The target is a DUF5063 domain-containing protein from Bacteroidales.

Target sequence: MKKESQTIFDKNVIEFVTVAAEFCAFLERAEGMKRKAFVDTTLKILPLLYLKASMLPKCETIGDEAPETYVTEEMYEVLRINLSDILAEKDDYLEVFLPDMAYSDQPIKKNISEDLADIYQDIRDFIFVFQLGLNETMNDSLAICQENFGMLWGQKLVNTLRALHDVKYNQEPDEEEETEEEDEYESDNDHCHCDDEDCHCEEGDCHCHDHGCHCHDDE

Starting nanobody, numbered sequentially along the chain: QLQLQESGPGLVKPSETLSLTCTVSGGSVDDILYYWGWIRQPPGKGLEWIGHIYFLGLTHYNPSLENRVTISVDTSKNQFSLKLSSVTAADTAVYYCARLYALQVILGRNEFDYRGQGTLVTVSS

Here is the predicted structure of the unmutated complex.
């Protein structure tokens, strides 16, 4: 029955569902992550999610009823706060492309955490309906998710991806603190080959323990 | 043909870290559709799921083990690995690496579609 074959079994749909589920699971488990690790992973999954969303086959709604939702206001806010805590002072960015730029002479402040939570809400609601396994409801949820990609969360994804790129690649070198600088300047060899003029590093023993020599601490 | 081969020490002392590597051939660990996982079977007991990883580094662990387990993936070597810390005699088992079809897991089924031969790891003094 070629005209009645289900779009939801298309390989591109299955790949999208897989990436979307991992995106949701990642954000749900992100609490307490170090910012660098969070940013590094998010920068990999967001482009993949966008790619798979853009490859979805066109899908039209069959039924008249809106699919069920899953993400409550409390769930949304808990997630948003957890992500905001991870990003800390890097959560804010300035949006410079607005549909109505003629009336704004100021960039709009946005939050990466809020964008990610908004994307999560749309996708998690879709995954919930997809997991119920009812073909017409799955089809209609996919169609709504795809339409919302074009209208809403696709743009938020691109904005967030740009902001996260800036966090990783365009921030000023972090000098951390003076204590790390002092530790770093004490050694630069792989086997304690760095000799101070008044110490001998022989037989694997390093006798330059003070501020002038560091052995193998670039790891 | 897909082949999964476990490797690592067969004997581990109590309180140390059990470390295993699974080498994948005939397939790629960065395949969008699959998770890569570890299961074990203690002597005389059933299979116990340890956890799995998606190639981007996203992990899912058995809650009973999650404080001691780390699963990682190296896409450049087409390998994934298991580290289980602070082992006791209760961790003696045959350990298998496995591939899971991600859609089945998303739909609430924790079935692997391919499994290695297994390797016995004994925890003993």
């Amino acid at each position: 029955m070629k005209k009645e074959s289900q779009t939801i079994f298309d390989k591109n749909v299955i790949e999208f569902v897989t990436v979307a589920a991992e995106f949701c699971a990642f954000l749900e488990r992100a609490e307490g992550m170090k910012r660098k690790a969070f940013v590094d992973t998010t920068l990999k999954i967001l482009p993949l999610l966008y790619l798979k969303a853009s490859m979805l086959p066109k899908c039209e709604t069959i039924g008249d009823e809106a699919p069920e939702t899953y993400v409550t206001e409390e769930m949304y806010e808990v997630l948003r706060i957890n992500l905001s805590d991870i990003l800390a002072e890097k959560d804010d960015y300035l949006e410079v492309f607005l549909p109505d730029m003629a009336y704004s002479d100021q960039p709009i402040k946005k939050n990466i955490s809020e964008d990610l939570a908004d994307i999560y809400q749309d996708i998690r609601d879709f995954i919930f309906v997809f997991q119920l396994g009812l073909n017409e409801t799955m089809n209609d949820s996919l169609a709504i998710c795809q339409e919302n990609f074009g209208m809403l969360w696709g743009q938020k994804l691109v904005n967030t991806l740009r902001a996260l790129h800036d966090v990783k690649y365009n921030q000023e070198p972090d000098e951390e603190e003076e204590t790390e600088e002092e530790d770093e300047y004490e050694s630069d060899n792989d086997h304690c080959h760095c000799d101070d003029e008044d110490c001998h590093c022989e037989e694997g023993d390093c006798h330059c323990h003070d501020h002038g020599c560091h052995c193998h601490d670039d790891e | 043909q897909l082949q999964l081969q476990e490797s690592g020490p067969g004997l581990v002392k109590p309180s140390e870290t059990l470390s295993l590597t699974c080498t994948v051939s005939g397939g790629s660990v960065d395949d969008i559709l699959y998770y890569w996982g570890w299961i074990r079977q203690p002597p005389g007991k059933g299979l116990e799921w340890i956890g799995h990883i998606y190639f981007l580094g996203l992990t899912h662990y058995n809650p009973s083990l999650e404080n001691r387990v780390t699963i990682s993936v190296d896409t450049s070597k087409n390998q994934f690995s298991l580290k289980l810390s602070s082992v006791t005699a209760a961790d003696t088992a045959v350990y298998y690496c496995a591939r899971l079809y991600a859609l089945q897991v998303i739909l609430g089924r924790n079935e692997f579609d391919y499994r290695g031969q297994g390797t016995l790891v004994t925890v003993s003094s």

Every structure and outcome here is a computer prediction, and none is a laboratory measurement.

Problem: How does L103V, in the binder's CDR3, compare with the starting design?

Solution: It ranks higher and becomes the baseline. Leu103 rests against target Ile14, while the shorter valine touches both Ile14 and Phe130, suggesting a better fit to this hydrophobic patch. The gain comes even though binder Leu56 loses target Lys44 and binder Ile106 loses target Thr18.

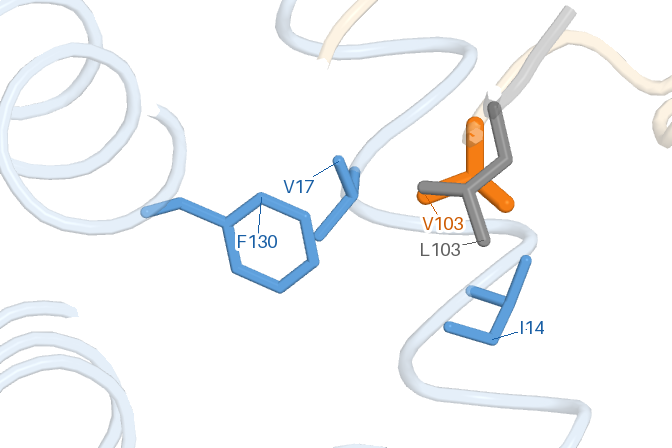
L103V is shown with the old side chain in gray, the new one in orange, and target Ile14, Val17 and Phe130 in blue. Throughout, dashed lines are the polar contacts of just the one model drawn; the discussion ignores those that don't recur across predictions.

Problem: What does F55W in CDR2 do?

Solution: The calculation disfavors it. In the baseline, Phe55 lies against target Leu48, whereas tryptophan only grazes that residue. The larger ring system apparently sits less well here, so the phenylalanine stays.

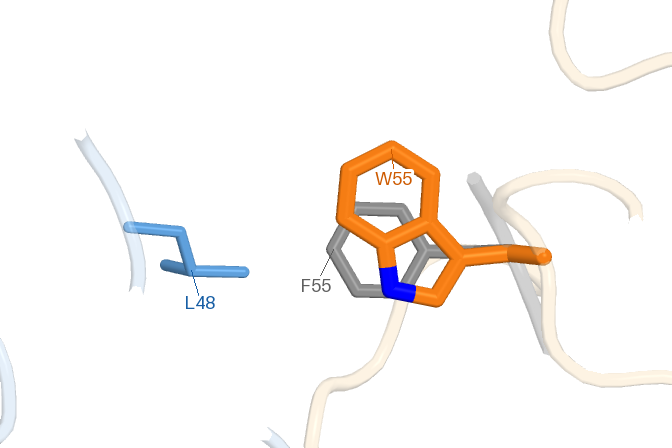
F55W is shown with target Leu48.

Problem: Where does Y35K, a change in CDR1, rank?

Solution: It ranks far below the baseline. Tyr35 both packs against target Glu22 and hydrogen-bonds to it. Lysine could in principle pair with that acid, but it makes no lasting contact, and the binder adopts a different pose. A positive charge on a flexible chain seems a poor substitute for a hydroxyl on a rigid ring.

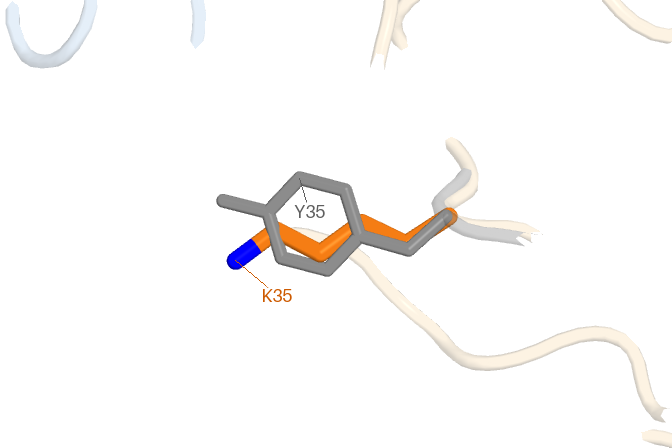
Y35K is shown with the old binder laid onto the new pose and no target residue near enough to draw.

Problem: How does the binder respond to Y54H in CDR2?

Solution: The change is predicted to be very harmful. Tyr54 lies against target Thr18 and Glu22, while histidine touches Ile14 and Thr18 in a shifted pose. Binder Ile32, Leu56 and Leu58 also lose target Glu15, Ile45 and Phe26, respectively. The tyrosine probably helps hold both CDR1 and CDR2 in position on the target.

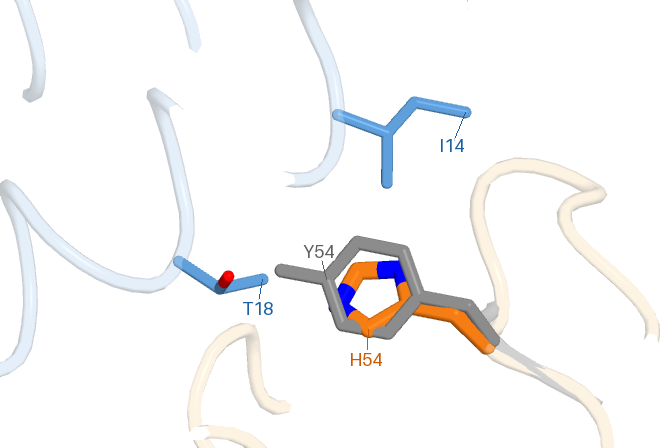
Y54H is shown with target Ile14 and Thr18, the old binder laid onto the new pose.

Problem: F55Y adds a hydroxyl to a CDR2 ring. What follows?

Solution: This variant is far inferior by the score. The packing of Phe55 on target Leu48 disappears, tyrosine finds no steady partner, and the binder sits differently. A polar tip may be hard to accommodate at this nonpolar contact.

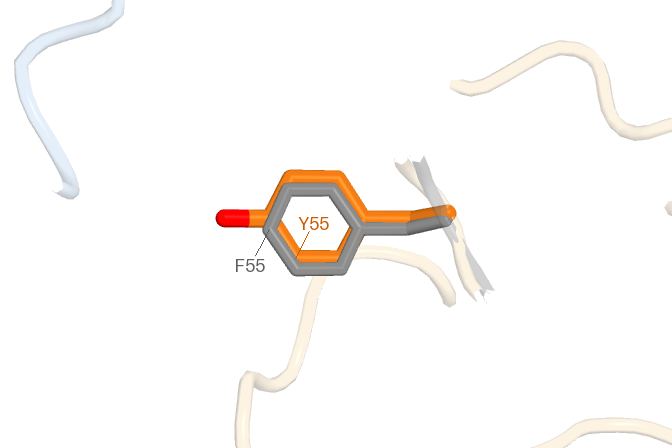
F55Y is shown with the old binder overlaid on the new pose and no target residue in drawing range.

Problem: What is the effect of Y35N in CDR1?

Solution: It is strongly disfavored. Asparagine can form hydrogen bonds, yet it keeps neither the bond nor the packing that Tyr35 has with target Glu22, perhaps because it is too short. The pose shifts, parting binder Tyr54 from target Thr18 and binder Leu58 from target Phe26. The backbone hydrogen bond between binder Thr59 and target Arg29 also goes.

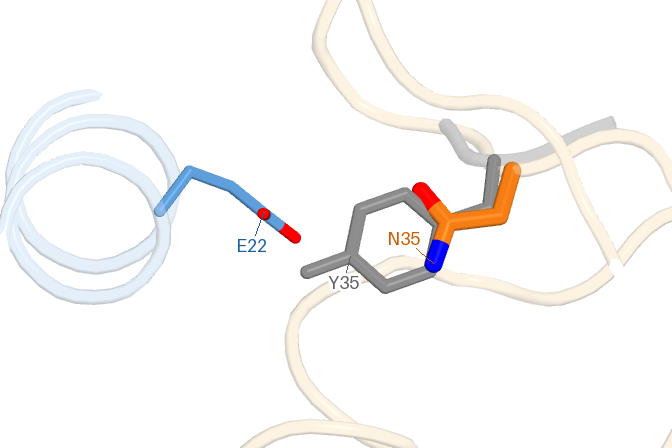
Y35N is shown with target Glu22.

Problem: I32L moves a methyl branch in CDR1. How does it fare?

Solution: It is predicted to be beneficial, and joins L103V in the baseline. Ile32 touches only target Glu15, while leucine keeps that contact and reaches Leu48 and Lys52 too. Branching farther from the backbone probably lets it meet Leu48 and the hydrocarbon stem of Lys52. Binder Ile106 also regains target Thr18.

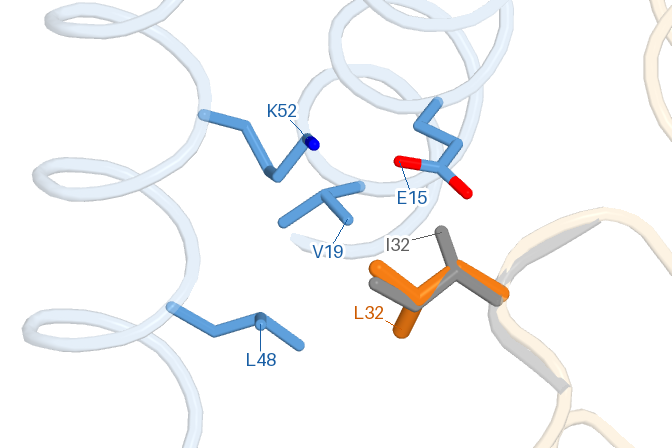
I32L is shown with target Glu15, Val19, Leu48 and Lys52.

Problem: How does H60R in CDR2 compare with this baseline?

Solution: It ranks much lower. His60 hydrogen-bonds to target Glu22, but arginine holds no steady contact and the binder takes another pose. Although its charge complements glutamate, its length and shape may not suit the geometry of that bond.

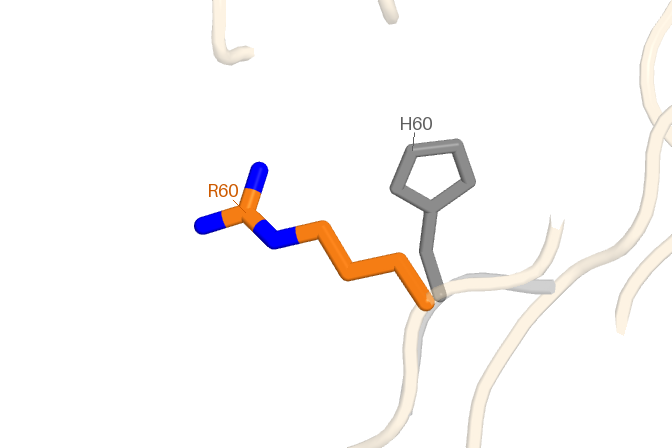
H60R is shown with the old binder laid onto the new pose and no target residue close enough to appear.

Problem: What happens with F55V in CDR2?

Solution: The change is predicted to be highly deleterious. Phe55 packs against target Leu48, but with valine the binder cannot be placed reliably, so its contacts are unknown. Together with the tryptophan and tyrosine variants, this suggests a need for both the size and the nonpolar character of phenylalanine.

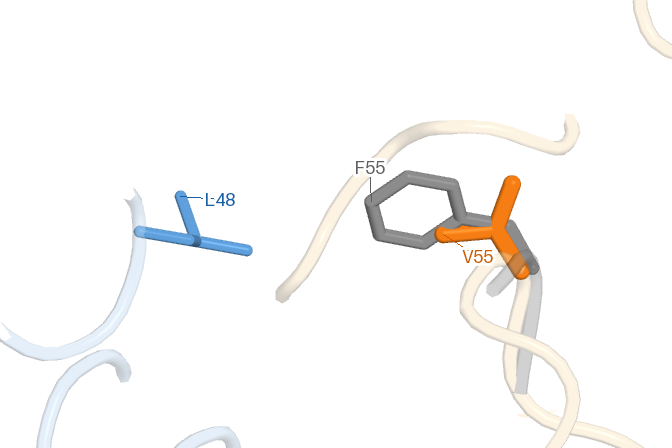
F55V is shown with target Leu48, the variant laid onto the earlier design's pose.

Problem: How is E111Y in CDR3 judged?

Solution: By the score it is far inferior. Neither glutamate nor tyrosine at this position touches the target consistently, so the contacts do not explain the result.

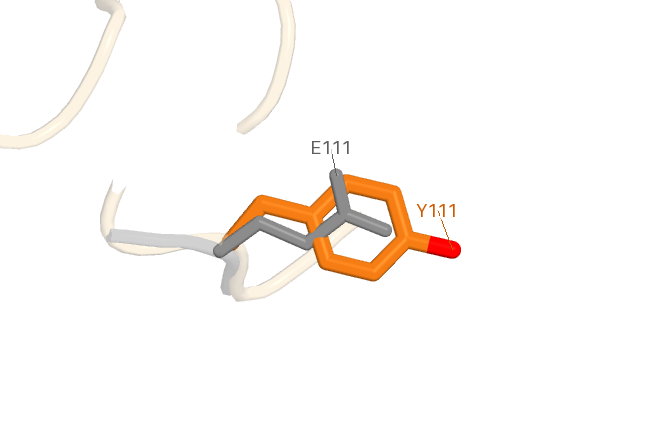
E111Y is shown with no target residue near enough to draw.

Problem: Where does H60V in CDR2 place the design?

Solution: The variant ranks far lower. Valine's side chain cannot replace the hydrogen bond from His60 to target Glu22. It makes no other stable contact, and the pose changes, which is consistent with that bond helping to orient the binder.

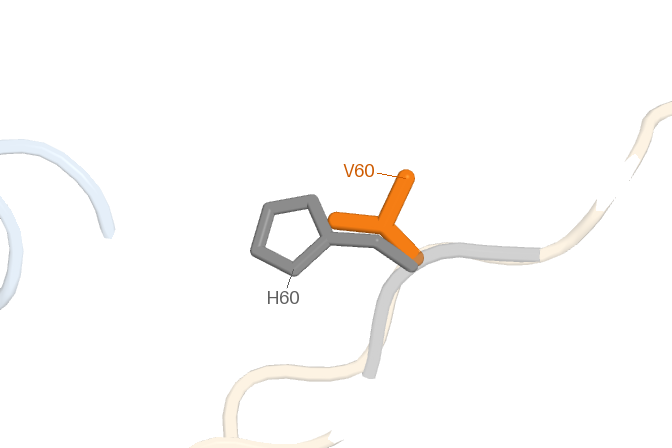
H60V is shown with the old binder overlaid on the new pose and no target residue in range.

Problem: What does Y101I do in CDR3?

Solution: It is predicted to be neutral, and the baseline is kept. Tyr101 leans on target Ile14, whereas isoleucine has no steady contact. Meanwhile binder His60 gains packing against target Glu22. The ring may be dispensable because binder Leu33 and Val103 also cover Ile14.

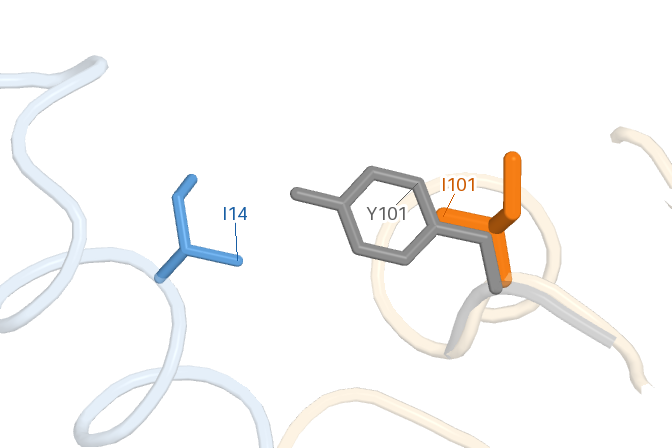
Y101I is shown with target Ile14.

Problem: How does the calculation treat Y54N in CDR2?

Solution: It strongly disfavors the change. Where Tyr54 packs against target Thr18 and Glu22, asparagine only brushes Glu22. Binder Leu32 also loses target Lys52, and binder Leu58 loses target Phe26. As with histidine, a smaller polar side chain seems unable to fill the tyrosine's place.

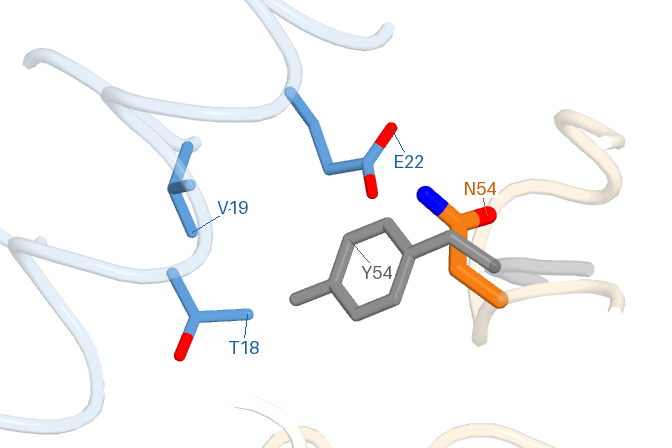
Y54N is shown with target Thr18, Val19 and Glu22.

Problem: L58F puts another ring in CDR2. What is the outcome?

Solution: It ranks about level with the baseline and is not carried forward. Phenylalanine keeps the contacts of Leu58 with target Glu22 and Phe26 and adds Thr41 and Ile45, while binder His60 gains packing on Glu22. There appears to be room for a ring, but more contact need not mean a higher rank.

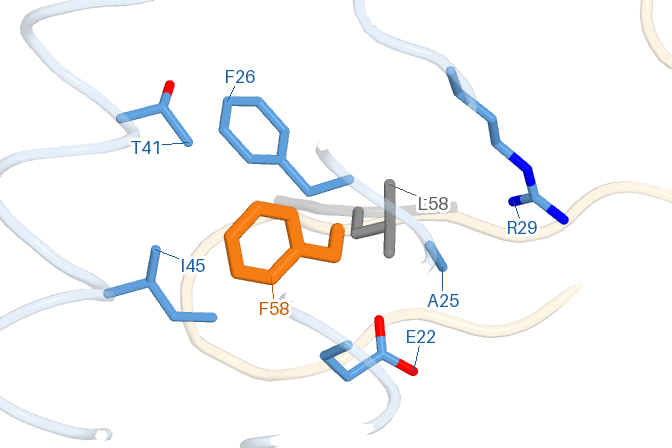
L58F is shown with target Glu22, Ala25, Phe26, Arg29, Thr41 and Ile45.

Problem: What comes of H60Y in CDR2?

Solution: It is predicted to be very harmful. Tyrosine gives up the histidine's hydrogen bond to target Glu22, instead bonding to Glu15 and resting on Lys11. Binder Leu58, Tyr101 and Ile106 lose target Glu22, Ile14 and Val17, respectively. All three replacements of His60 lose the Glu22 bond, which suggests that this particular partner matters.

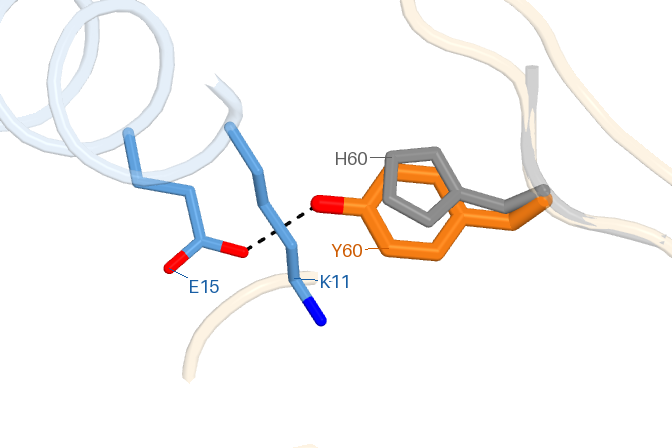
H60Y is shown with target Lys11 and Glu15, the old binder laid onto the new pose.

Problem: Y101E brings a negative charge into CDR3. How does it compare?

Solution: It is predicted to be harmless, with no advantage, so Tyr101 stays. Glutamate drops the tyrosine's contact with target Ile14 and finds no steady replacement, while binder His60 again gains packing on target Glu22. With both isoleucine and glutamate tolerated, this side chain probably contributes little.

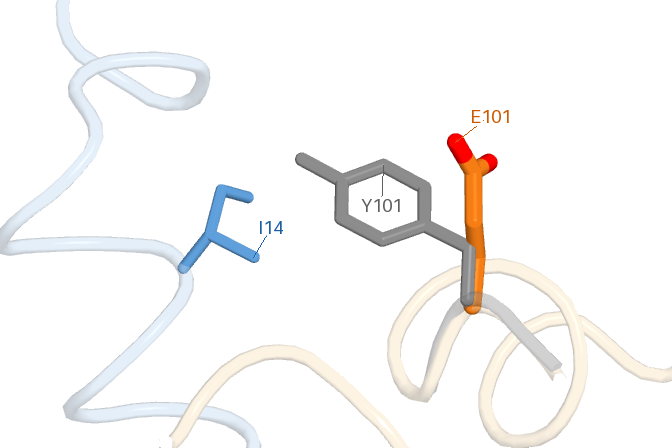
Y101E is shown with target Ile14.

Problem: What is the result of L32Y in CDR1?

Solution: The variant is far inferior by the score. Tyrosine retains the leucine's contacts with target Leu48 and Lys52 but loses Glu15, and neighboring binder Leu33 loses target Ile14. The bulky ring may displace this part of the loop.

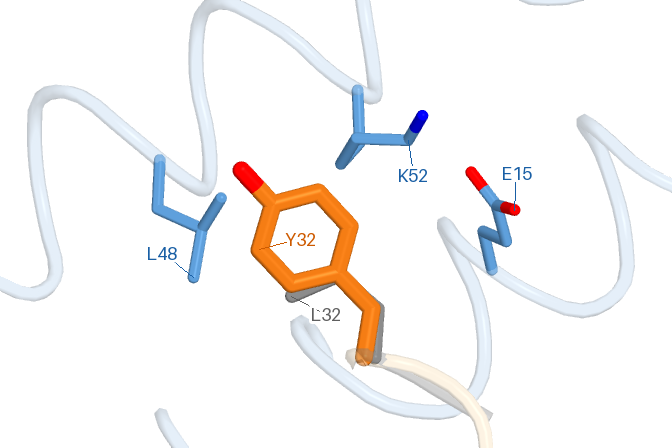
L32Y is shown with target Glu15, Leu48 and Lys52.

The best design in the series carries I32L and L103V. It ranks far above the start, and its interface is predicted with confidence.

Final sequence: QLQLQESGPGLVKPSETLSLTCTVSGGSVDDLLYYWGWIRQPPGKGLEWIGHIYFLGLTHYNPSLENRVTISVDTSKNQFSLKLSSVTAADTAVYYCARLYAVQVILGRNEFDYRGQGTLVTVSS

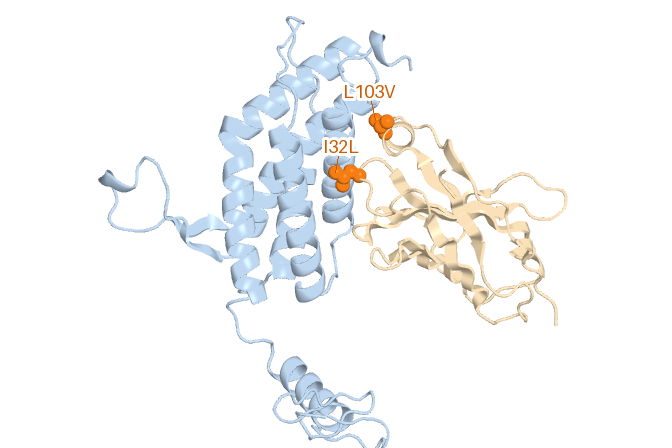
The final complex is shown with the target in pale blue, the binder in pale orange, and the side chains changed by I32L and L103V as orange spheres.

Against this helical site, the predictions favor a binder that surrounds target Glu22, with hydrogen bonds from binder Tyr35 and His60 and packing from Tyr54 and Leu58. They also favor closely fitted nonpolar side chains: leucine at binder position 32 and phenylalanine at 55 against target Leu48, and valine at 103 against target Ile14 and Phe130. Binder Thr59 and Ile106 add backbone hydrogen bonds to target Arg29 and Gln131, though no variant tests those two positions.

Binder position 58 accepts leucine or phenylalanine, and 101 tolerates quite different side chains. The calculation disfavors trading Tyr35 or His60 for a long positive side chain, shrinking Tyr35 or Tyr54, placing tyrosine at 32 or 111, and every tested replacement of Phe55 or His60. Shape and hydrogen-bond geometry appear to count for more here than added charge or bulk.